# Designing a nanobody against CheW

The target is the purine-binding chemotaxis protein CheW from Brockia lithotrophica.

Target sequence: MELLRTEGKEGRERESKFVFFRLGSEMYGVDVRYVRSIERLGAVTRVPHSPPYVRGVMNLRGSVIPLVDLRLRLGLPAGETSERTRVLIVNLGDKEIGYIVDEANDVRDLTEASVEPTPEVAKTERARYLAGVARIGEELVLLLDLTRILNEEETQELEEMR

Starting nanobody, numbered sequentially rather than by an antibody scheme: EVQLVESGGGLVQAGGSLRLFCAASGFTFDGYSAAWLRQAPGKRREWVALISGIDVPLYADSVKDRFTISRDNAKNTVSLQMNSLKPEDTAIYFCARGYDNGKYLWGQGTQVTVSS

In silico complex, binder last:
Amino acid sequence: MELLRTEGKEGRERESKFVFFRLGSEMYGVDVRYVRSIERLGAVTRVPHSPPYVRGVMNLRGSVIPLVDLRLRLGLPAGETSERTRVLIVNLGDKEIGYIVDEANDVRDLTEASVEPTPEVAKTERARYLAGVARIGEELVLLLDLTRILNEEETQELEEMR
Amino acid sequence: EVQLVESGGGLVQAGGSLRLFCAASGFTFDGYSAAWLRQAPGKRREWVALISGIDVPLYADSVKDRFTISRDNAKNTVSLQMNSLKPEDTAIYFCARGYDNGKYLWGQGTQVTVSS
Repeated sequence: MELLRTEGKEGRERESKFVFFRLGSEMYGVDVRYVRSIERLGAVTRVPHSPPYVRGVMNLRGSVIPLVDLRLRLGLPAGETSERTRVLIVNLGDKEIGYIVDEANDVRDLTEASVEPTPEVAKTERARYLAGVARIGEELVLLLDLTRILNEEETQELEEMR
Repeated sequence: EVQLVESGGGLVQAGGSLRLFCAASGFTFDGYSAAWLRQAPGKRREWVALISGIDVPLYADSVKDRFTISRDNAKNTVSLQMNSLKPEDTAIYFCARGYDNGKYLWGQGTQVTVSS
């Protein structure tokens, strides 16, 4: 599947499915093709000397999954876990990573016509993971590119925690 | 004791500029979405500008390129710079700030009146 790009500049728009989730007061979306499953947050085993955005590891049906606190990775304030807390199990190549989110919602279709390109002013360090923005009714959804959230070195460090 | 207080409204001639401020007490703007909305007489409240918790600004088409939303974490404020004002911009402007549960807290509003 092709990633969303600068839509309307280069040609025909495409429809893609996104997993919607919430961090704080805002709705986010990621391409469903990277998400293997959505799980409840289980028991977390802390990993000494891990980066601040790493919560630890979780056992998921026998697999050890490193957990990234997505709020902290994006530079947002820490949140409290709740009954709505979910873990997005994401495949990046041959690696599995769990992203902790405040709440995970349904999968929805977005047309490229409903997606606006990232504003030029938002090409800052904080927004470097943003692929686009969508309006759904009166809600705004920030679309993240999961392939950009962790670089190759950071991903390798998580793999070593398994 | 959380509170949002808007300021900076007033009367301005068309083509002029105003800067609105929203000060928060009891909580921080840093890392949270904040928005400006407006309500003109006889109209529904409408979104004008939003700045996300990751500092992505978004604007309604009617104000794009004329209005700029900003966050100042040191002062714990959000502002709206309004340039090239038109009589159609006349409204009560409300500040809003998001909570972790996806809901918003609203201020009392500040009047902006743009005369011809």

All structures and outcomes here come from computed predictions, not from measurements of binding.

## Design 1: Asp30Trp/Tyr32Met/Leu50Phe

With Asp30Trp/Tyr32Met/Leu50Phe, the nanobody is predicted to bind far more weakly than the starting sequence, our first working design. Originally, CDR1 residue Asp30 forms a salt bridge with target Arg126, Tyr32 rests against target Pro77, and Leu50 in CDR2 meets target Leu140.

The variant cannot be placed reliably on CheW. Losing the charge and reshaping the nonpolar contacts could both hurt, but their effects cannot be separated. We keep the starting sequence.

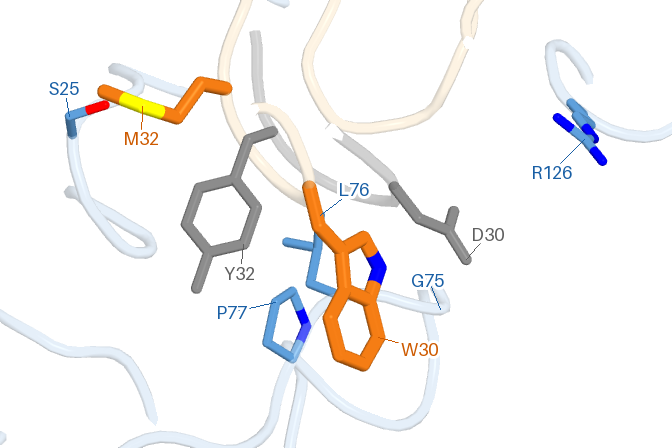
Asp30Trp and Tyr32Met near target Pro77 and Arg126, with old side chains in gray, new ones in orange and target residues in blue. Only one of the repeated predictions is pictured each time, with dashes for its possible hydrogen bonds; a bond that most other predictions lack is treated as absent in the text.

## Design 2: Asp100Gly

Asp100Gly, in CDR3, weakens predicted binding. The binder's aspartate pairs with target Arg71, while its backbone hydrogen-bonds to target Arg22. With glycine, no dependable binding arrangement emerges. Glycine has no charge to offer these arginines and may also loosen the loop, so Asp100 stays.

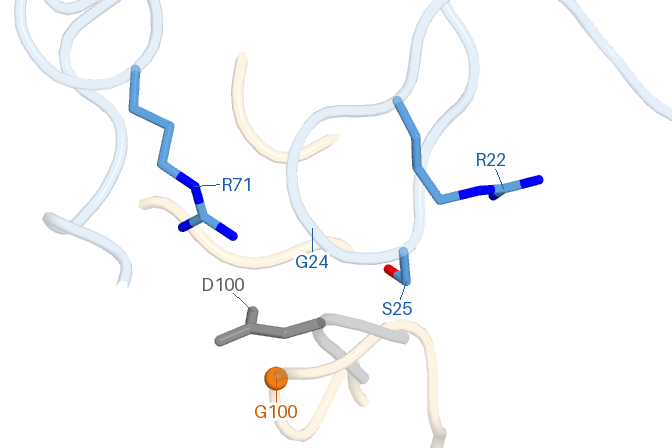
Asp100Gly beside target Arg22 and Arg71.

## Design 3: Val56Leu

The CDR2 substitution Val56Leu leaves predicted binding about the same. Both side chains nestle against target Pro119, Ala122 and Leu130. This nonpolar patch apparently accommodates an extra carbon without rewarding it. The working design retains valine.

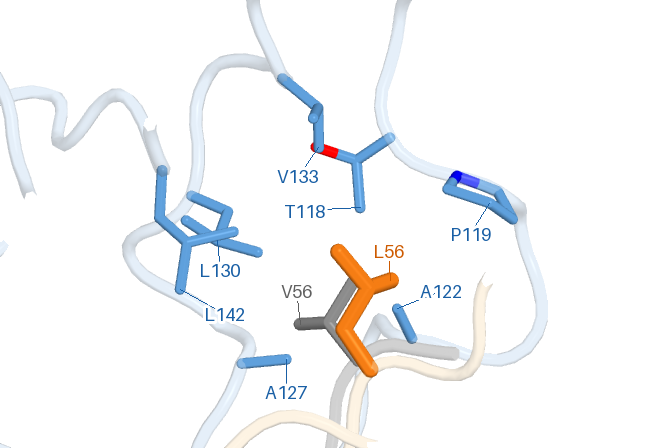
Val56Leu among target Pro119, Ala122 and Leu130.

## Design 4: Tyr99Glu/Gly102Ser/Tyr104His

The Tyr99Glu/Gly102Ser/Tyr104His variant is predicted to bind about as tightly as the working design. Binder Tyr99 shares a main-chain hydrogen bond with target Ser25, whereas Glu99 only grazes target Gly24 and Ser25. Binder position 102 remains peripheral, and 104 loses its faint contact with Ser25.

These CDR3 side chains may contribute little at this stage, although opposing effects could cancel. None of the substitutions is kept.

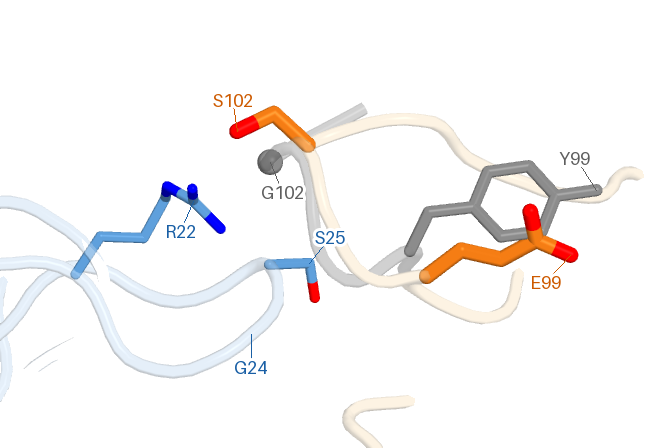
Tyr99Glu and Gly102Ser near target Arg22, Gly24 and Ser25.

## Design 5: Gly98Asp

Gly98Asp gives a nanobody predicted to bind more weakly. Glycine at this CDR3 position hardly reaches target Ser25, while aspartate hydrogen-bonds to both its backbone and its side chain. However, binder Asp100 loses its salt bridge with target Arg71.

The new bonds probably fail to repay that loss, which shows why we must look beyond the substituted residue. Gly98 remains.

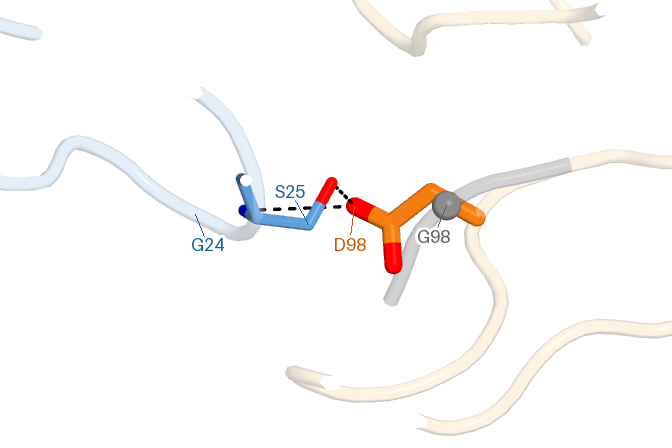
Gly98Asp next to target Gly24 and Ser25.

## Design 6: Ser33Asn/Ile54Val/Pro57Glu

Weaker binding is predicted for Ser33Asn/Ile54Val/Pro57Glu. In the working design, Ser33 hydrogen-bonds to target Ser25 and lies against Glu26. Binder Ile54 contacts target Leu76 and Leu142, and binder Pro57 meets target Val121.

The variant's placement is too uncertain to read new contacts. A shorter side chain beside the leucines, or a charge beside Val121, could be costly, but neither is tested alone. The set is discarded.

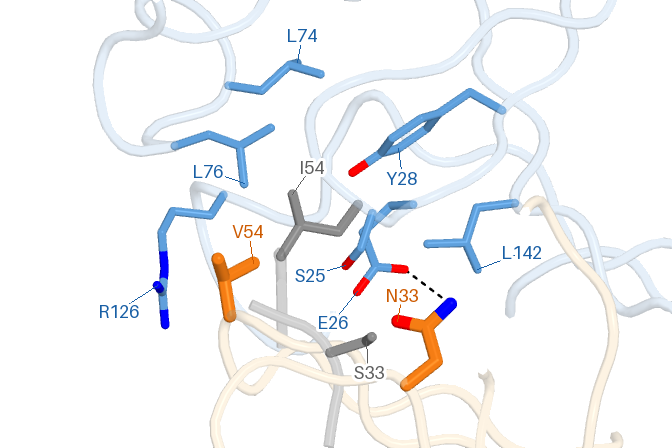
Ser33Asn and Ile54Val with target Ser25, Glu26, Leu76 and Leu142.

## Design 7: Pro57Arg

With Pro57Arg, the nanobody is expected to bind more weakly. Proline's contact with target Val121 gives way to glancing contacts with Pro119 and Thr124, and neighboring binder Val56 loses its hold on Pro119. A long, charged side chain seems a poor match for this stretch of target loop. Proline is retained.

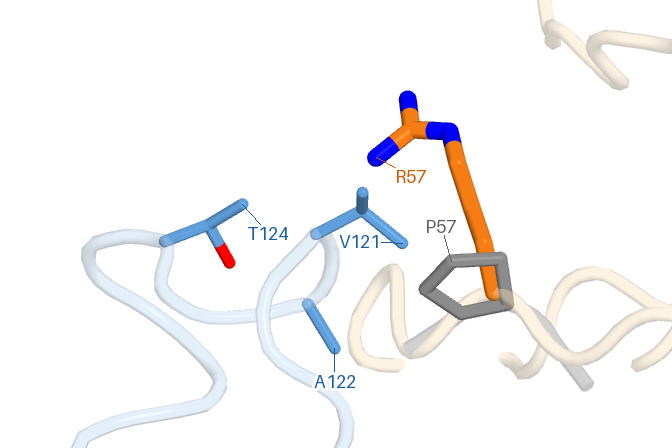
Pro57Arg alongside target Val121, Ala122 and Thr124.

## Design 8: Asp100Phe

Asp100Phe lowers the predicted affinity. Phenylalanine merely brushes target Arg22, keeping neither the backbone hydrogen bond to it nor the salt bridge with target Arg71. Since both tiny glycine and bulky phenylalanine fall short, the negative charge is probably what matters. We keep the aspartate.

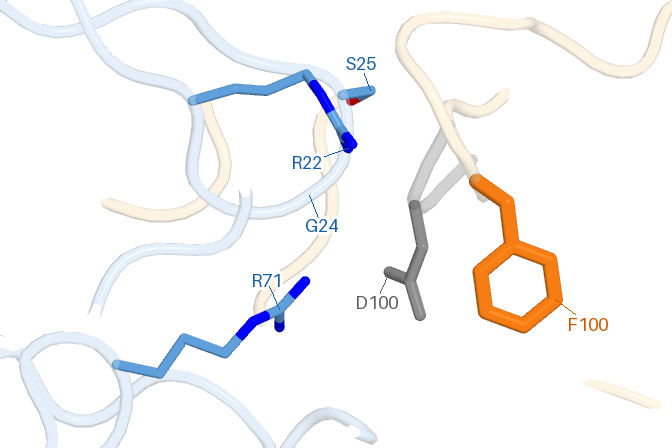
Asp100Phe near target Arg22 and Arg71.

## Design 9: Gly31Val/Pro57Arg/Tyr104Gln

The combination Gly31Val/Pro57Arg/Tyr104Gln is predicted to bind more weakly. Beforehand, binder Gly31 skims target Leu76 and Pro77, Pro57 sits against target Val121, and Tyr104 just reaches target Ser25. Afterward, the modelled complex is unreliable.

Pro57Arg is unfavorable alone and may account for the result, so we learn little about its companions. The working design is still the starting sequence.

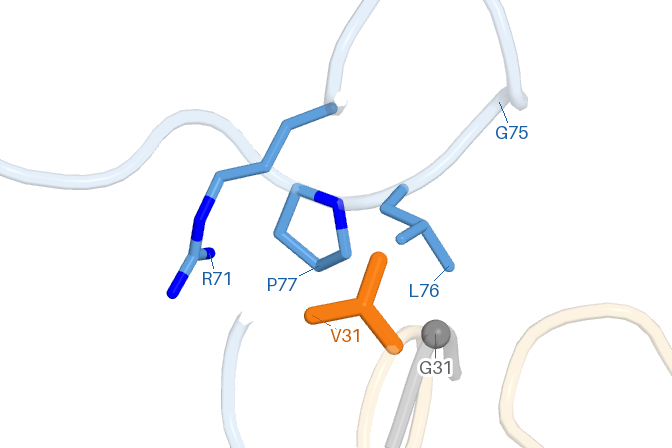
Gly31Val, laid onto the earlier design's pose, near target Leu76 and Pro77.

## Design 10: Leu58Trp

Leu58Trp is predicted to make the nanobody bind more tightly. Leucine at this CDR2 position touches Val133 and Leu140 on the target's strands. Tryptophan keeps Leu140 and reaches Arg135 in place of Val133.

Its broad ring can lie along an arginine side chain, which may outweigh the loss of binder Val56's contact with target Pro119. This variant becomes the working design.

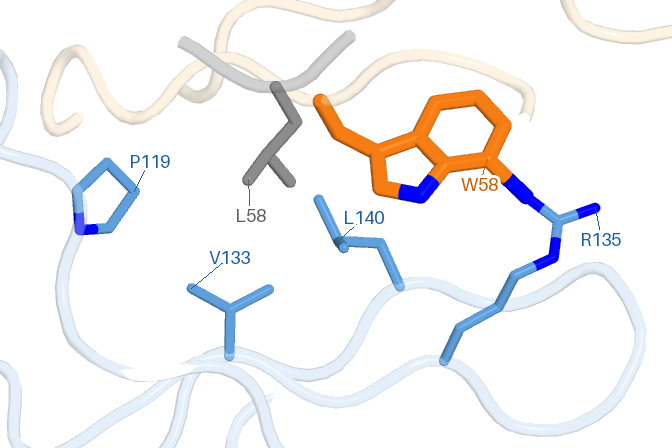
Leu58Trp with target Val133, Arg135 and Leu140.

## Design 11: Tyr99Leu

Adding Tyr99Leu tightens predicted binding further. Either residue makes the same main-chain hydrogen bond with target Ser25. Nearby, the backbone of binder Asp100 regains its bond to target Arg22, while binder Gly102 loses a backbone bond with target Gly24.

CDR3 may settle differently, but the contacts do not clearly explain the gain. Leu99 is carried forward with Trp58.

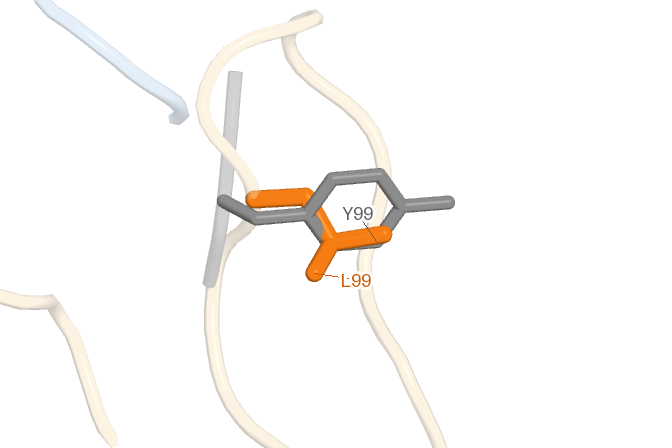
Tyr99Leu, with no target residue close enough to be drawn.

## Design 12: Ser33Tyr/Pro57Ile/Trp58Leu

With Ser33Tyr/Pro57Ile/Trp58Leu, the nanobody is predicted to bind more tightly. Binder Tyr33 lies against target Glu26, as serine does, and the restored Leu58 still meets target Leu140. Ile57 trades proline's contact with target Val121 for Glu120 and Ala122, and forms a main-chain hydrogen bond with Glu120. Unlike proline, isoleucine has a backbone NH to donate, which may help it pair with this loop.

Elsewhere, binder Trp47 gains contact with target Arg135 and binder Leu50 with Leu140, while Val56 parts from target Ala122. Binder Tyr104 shifts its hydrogen bond from the side chain of target Ser25 to its backbone. No single substitution can take the credit, and all three enter the working design.

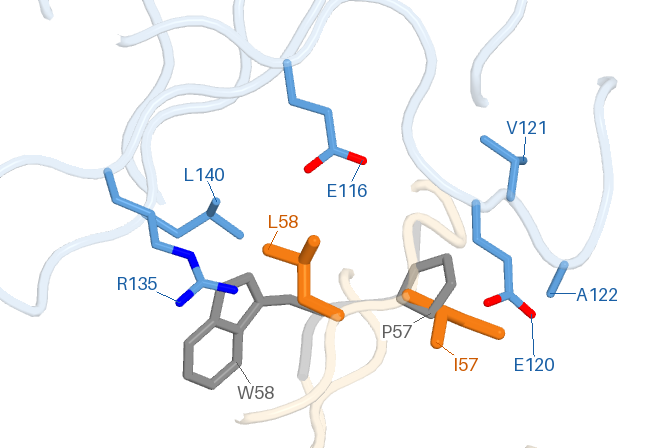
Pro57Ile and Trp58Leu near target Glu120, Ala122, Arg135 and Leu140.

## Design 13: Gly98Ser/Lys103Ser/Tyr104Gln

Far weaker binding is predicted for Gly98Ser/Lys103Ser/Tyr104Gln. Binder Ser98 gains a hydrogen bond to target Ser25, but the light touch of Lys103 and the hydrogen bond and packing of Tyr104 there all disappear. Binder Leu99 and Asp100 lose their backbone bonds to the target, and Trp47 leaves target Arg135.

Binder Asp55 picks up interactions with target Thr124 and Arg126, apparently too little to offset the disturbance of CDR3. The working design is unchanged.

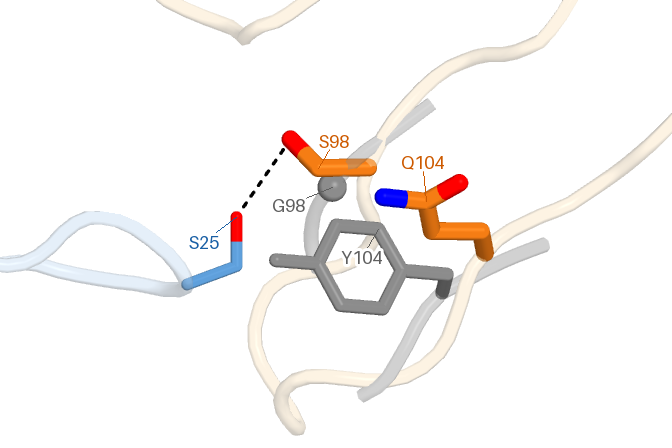
Gly98Ser and Tyr104Gln around target Ser25.

## Design 14: Leu58Glu

The Leu58Glu variant is predicted to bind more weakly. Glutamate preserves the contact with target Leu140 and adds a salt bridge with Arg135, but it also approaches the target's negatively charged Glu116. Repulsion, along with the cost of stripping water from a carboxylate, plausibly outweighs the new pairing. Leu58 stays.

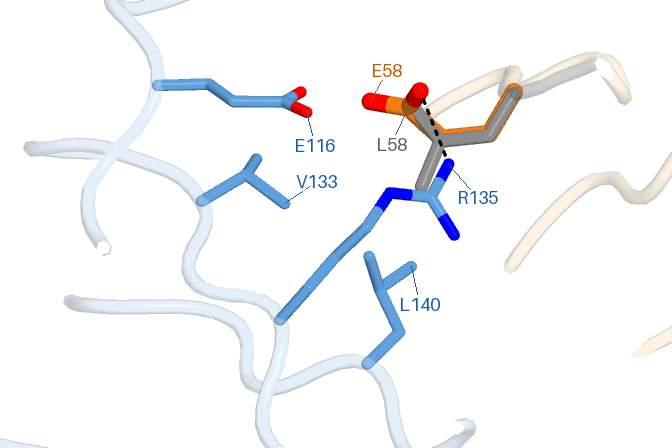
Leu58Glu among target Glu116, Arg135 and Leu140.

## Design 15: Asp55Gln

Asp55Gln yields a nanobody predicted to bind far more weakly. In the working design, Asp55 shares a main-chain hydrogen bond with target Ala122. Glutamine loses it and leans on target Thr124 and Arg126, while binder Ile57 and Leu58 gain contacts with target Val121 and Pro119, respectively.

The added packing seems unable to replace the backbone pairing and a negative charge near Arg126. The substitution is not kept.

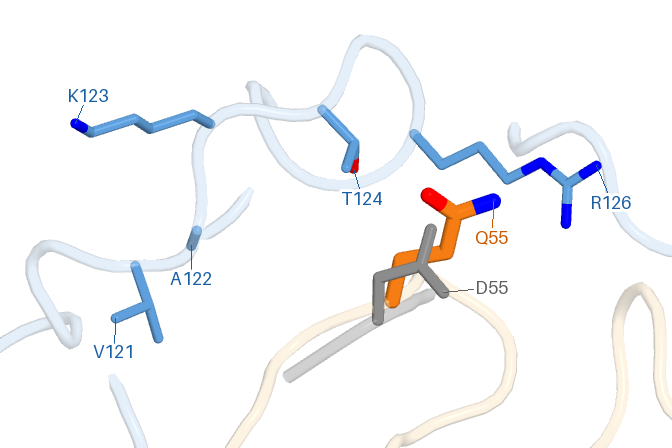
Asp55Gln beside target Ala122, Thr124 and Arg126.

## The final design and what CheW wants

Design 12 is the best overall. It differs from the start by Ser33Tyr/Pro57Ile/Tyr99Leu and is predicted to bind far more tightly, with a confidently modelled interface.

Final sequence: EVQLVESGGGLVQAGGSLRLFCAASGFTFDGYYAAWLRQAPGKRREWVALISGIDVILYADSVKDRFTISRDNAKNTVSLQMNSLKPEDTAIYFCARGLDNGKYLWGQGTQVTVSS

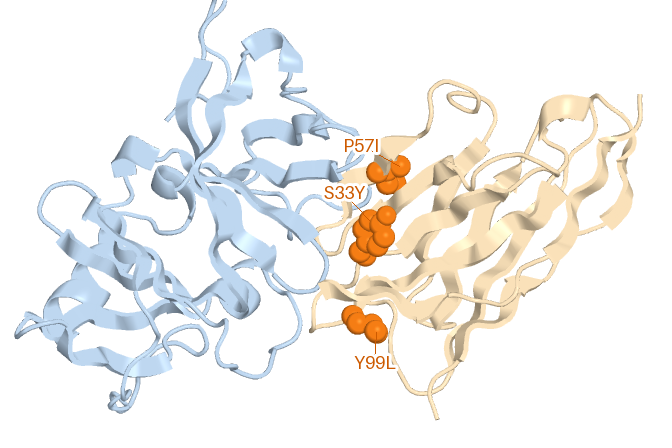
The final complex, with CheW in pale blue, the nanobody in pale orange and the Ser33Tyr/Pro57Ile/Tyr99Leu side chains as orange spheres.

The predictions favor a largely nonpolar CDR2. Binder Leu50 and Leu58 cover target Leu140, while Ile54 and Val56 gather around target Leu142. Position 56 accepts valine or leucine, and 58 suits leucine or tryptophan. Binder Asp55 and Ile57 pair with the target's backbone at Ala122 and Glu120, although Ile57 and Tyr33 are supported only as part of a combination.

In CDR3, the predictions favor aspartate at 100, facing target Arg71, with Gly98, Leu99 and Tyr104 around target Ser25. In CDR1, Asp30 pairs with target Arg126 and Tyr32 covers target Pro77, though neither is tested alone.

The substitutions to avoid, by these predictions, are those that remove the aspartate at 55 or 100, or that introduce arginine at 57, glutamate at 58 or aspartate at 98. A new hydrogen bond or salt bridge appears to be a poor trade when it displaces an existing anchor or brings like charges together.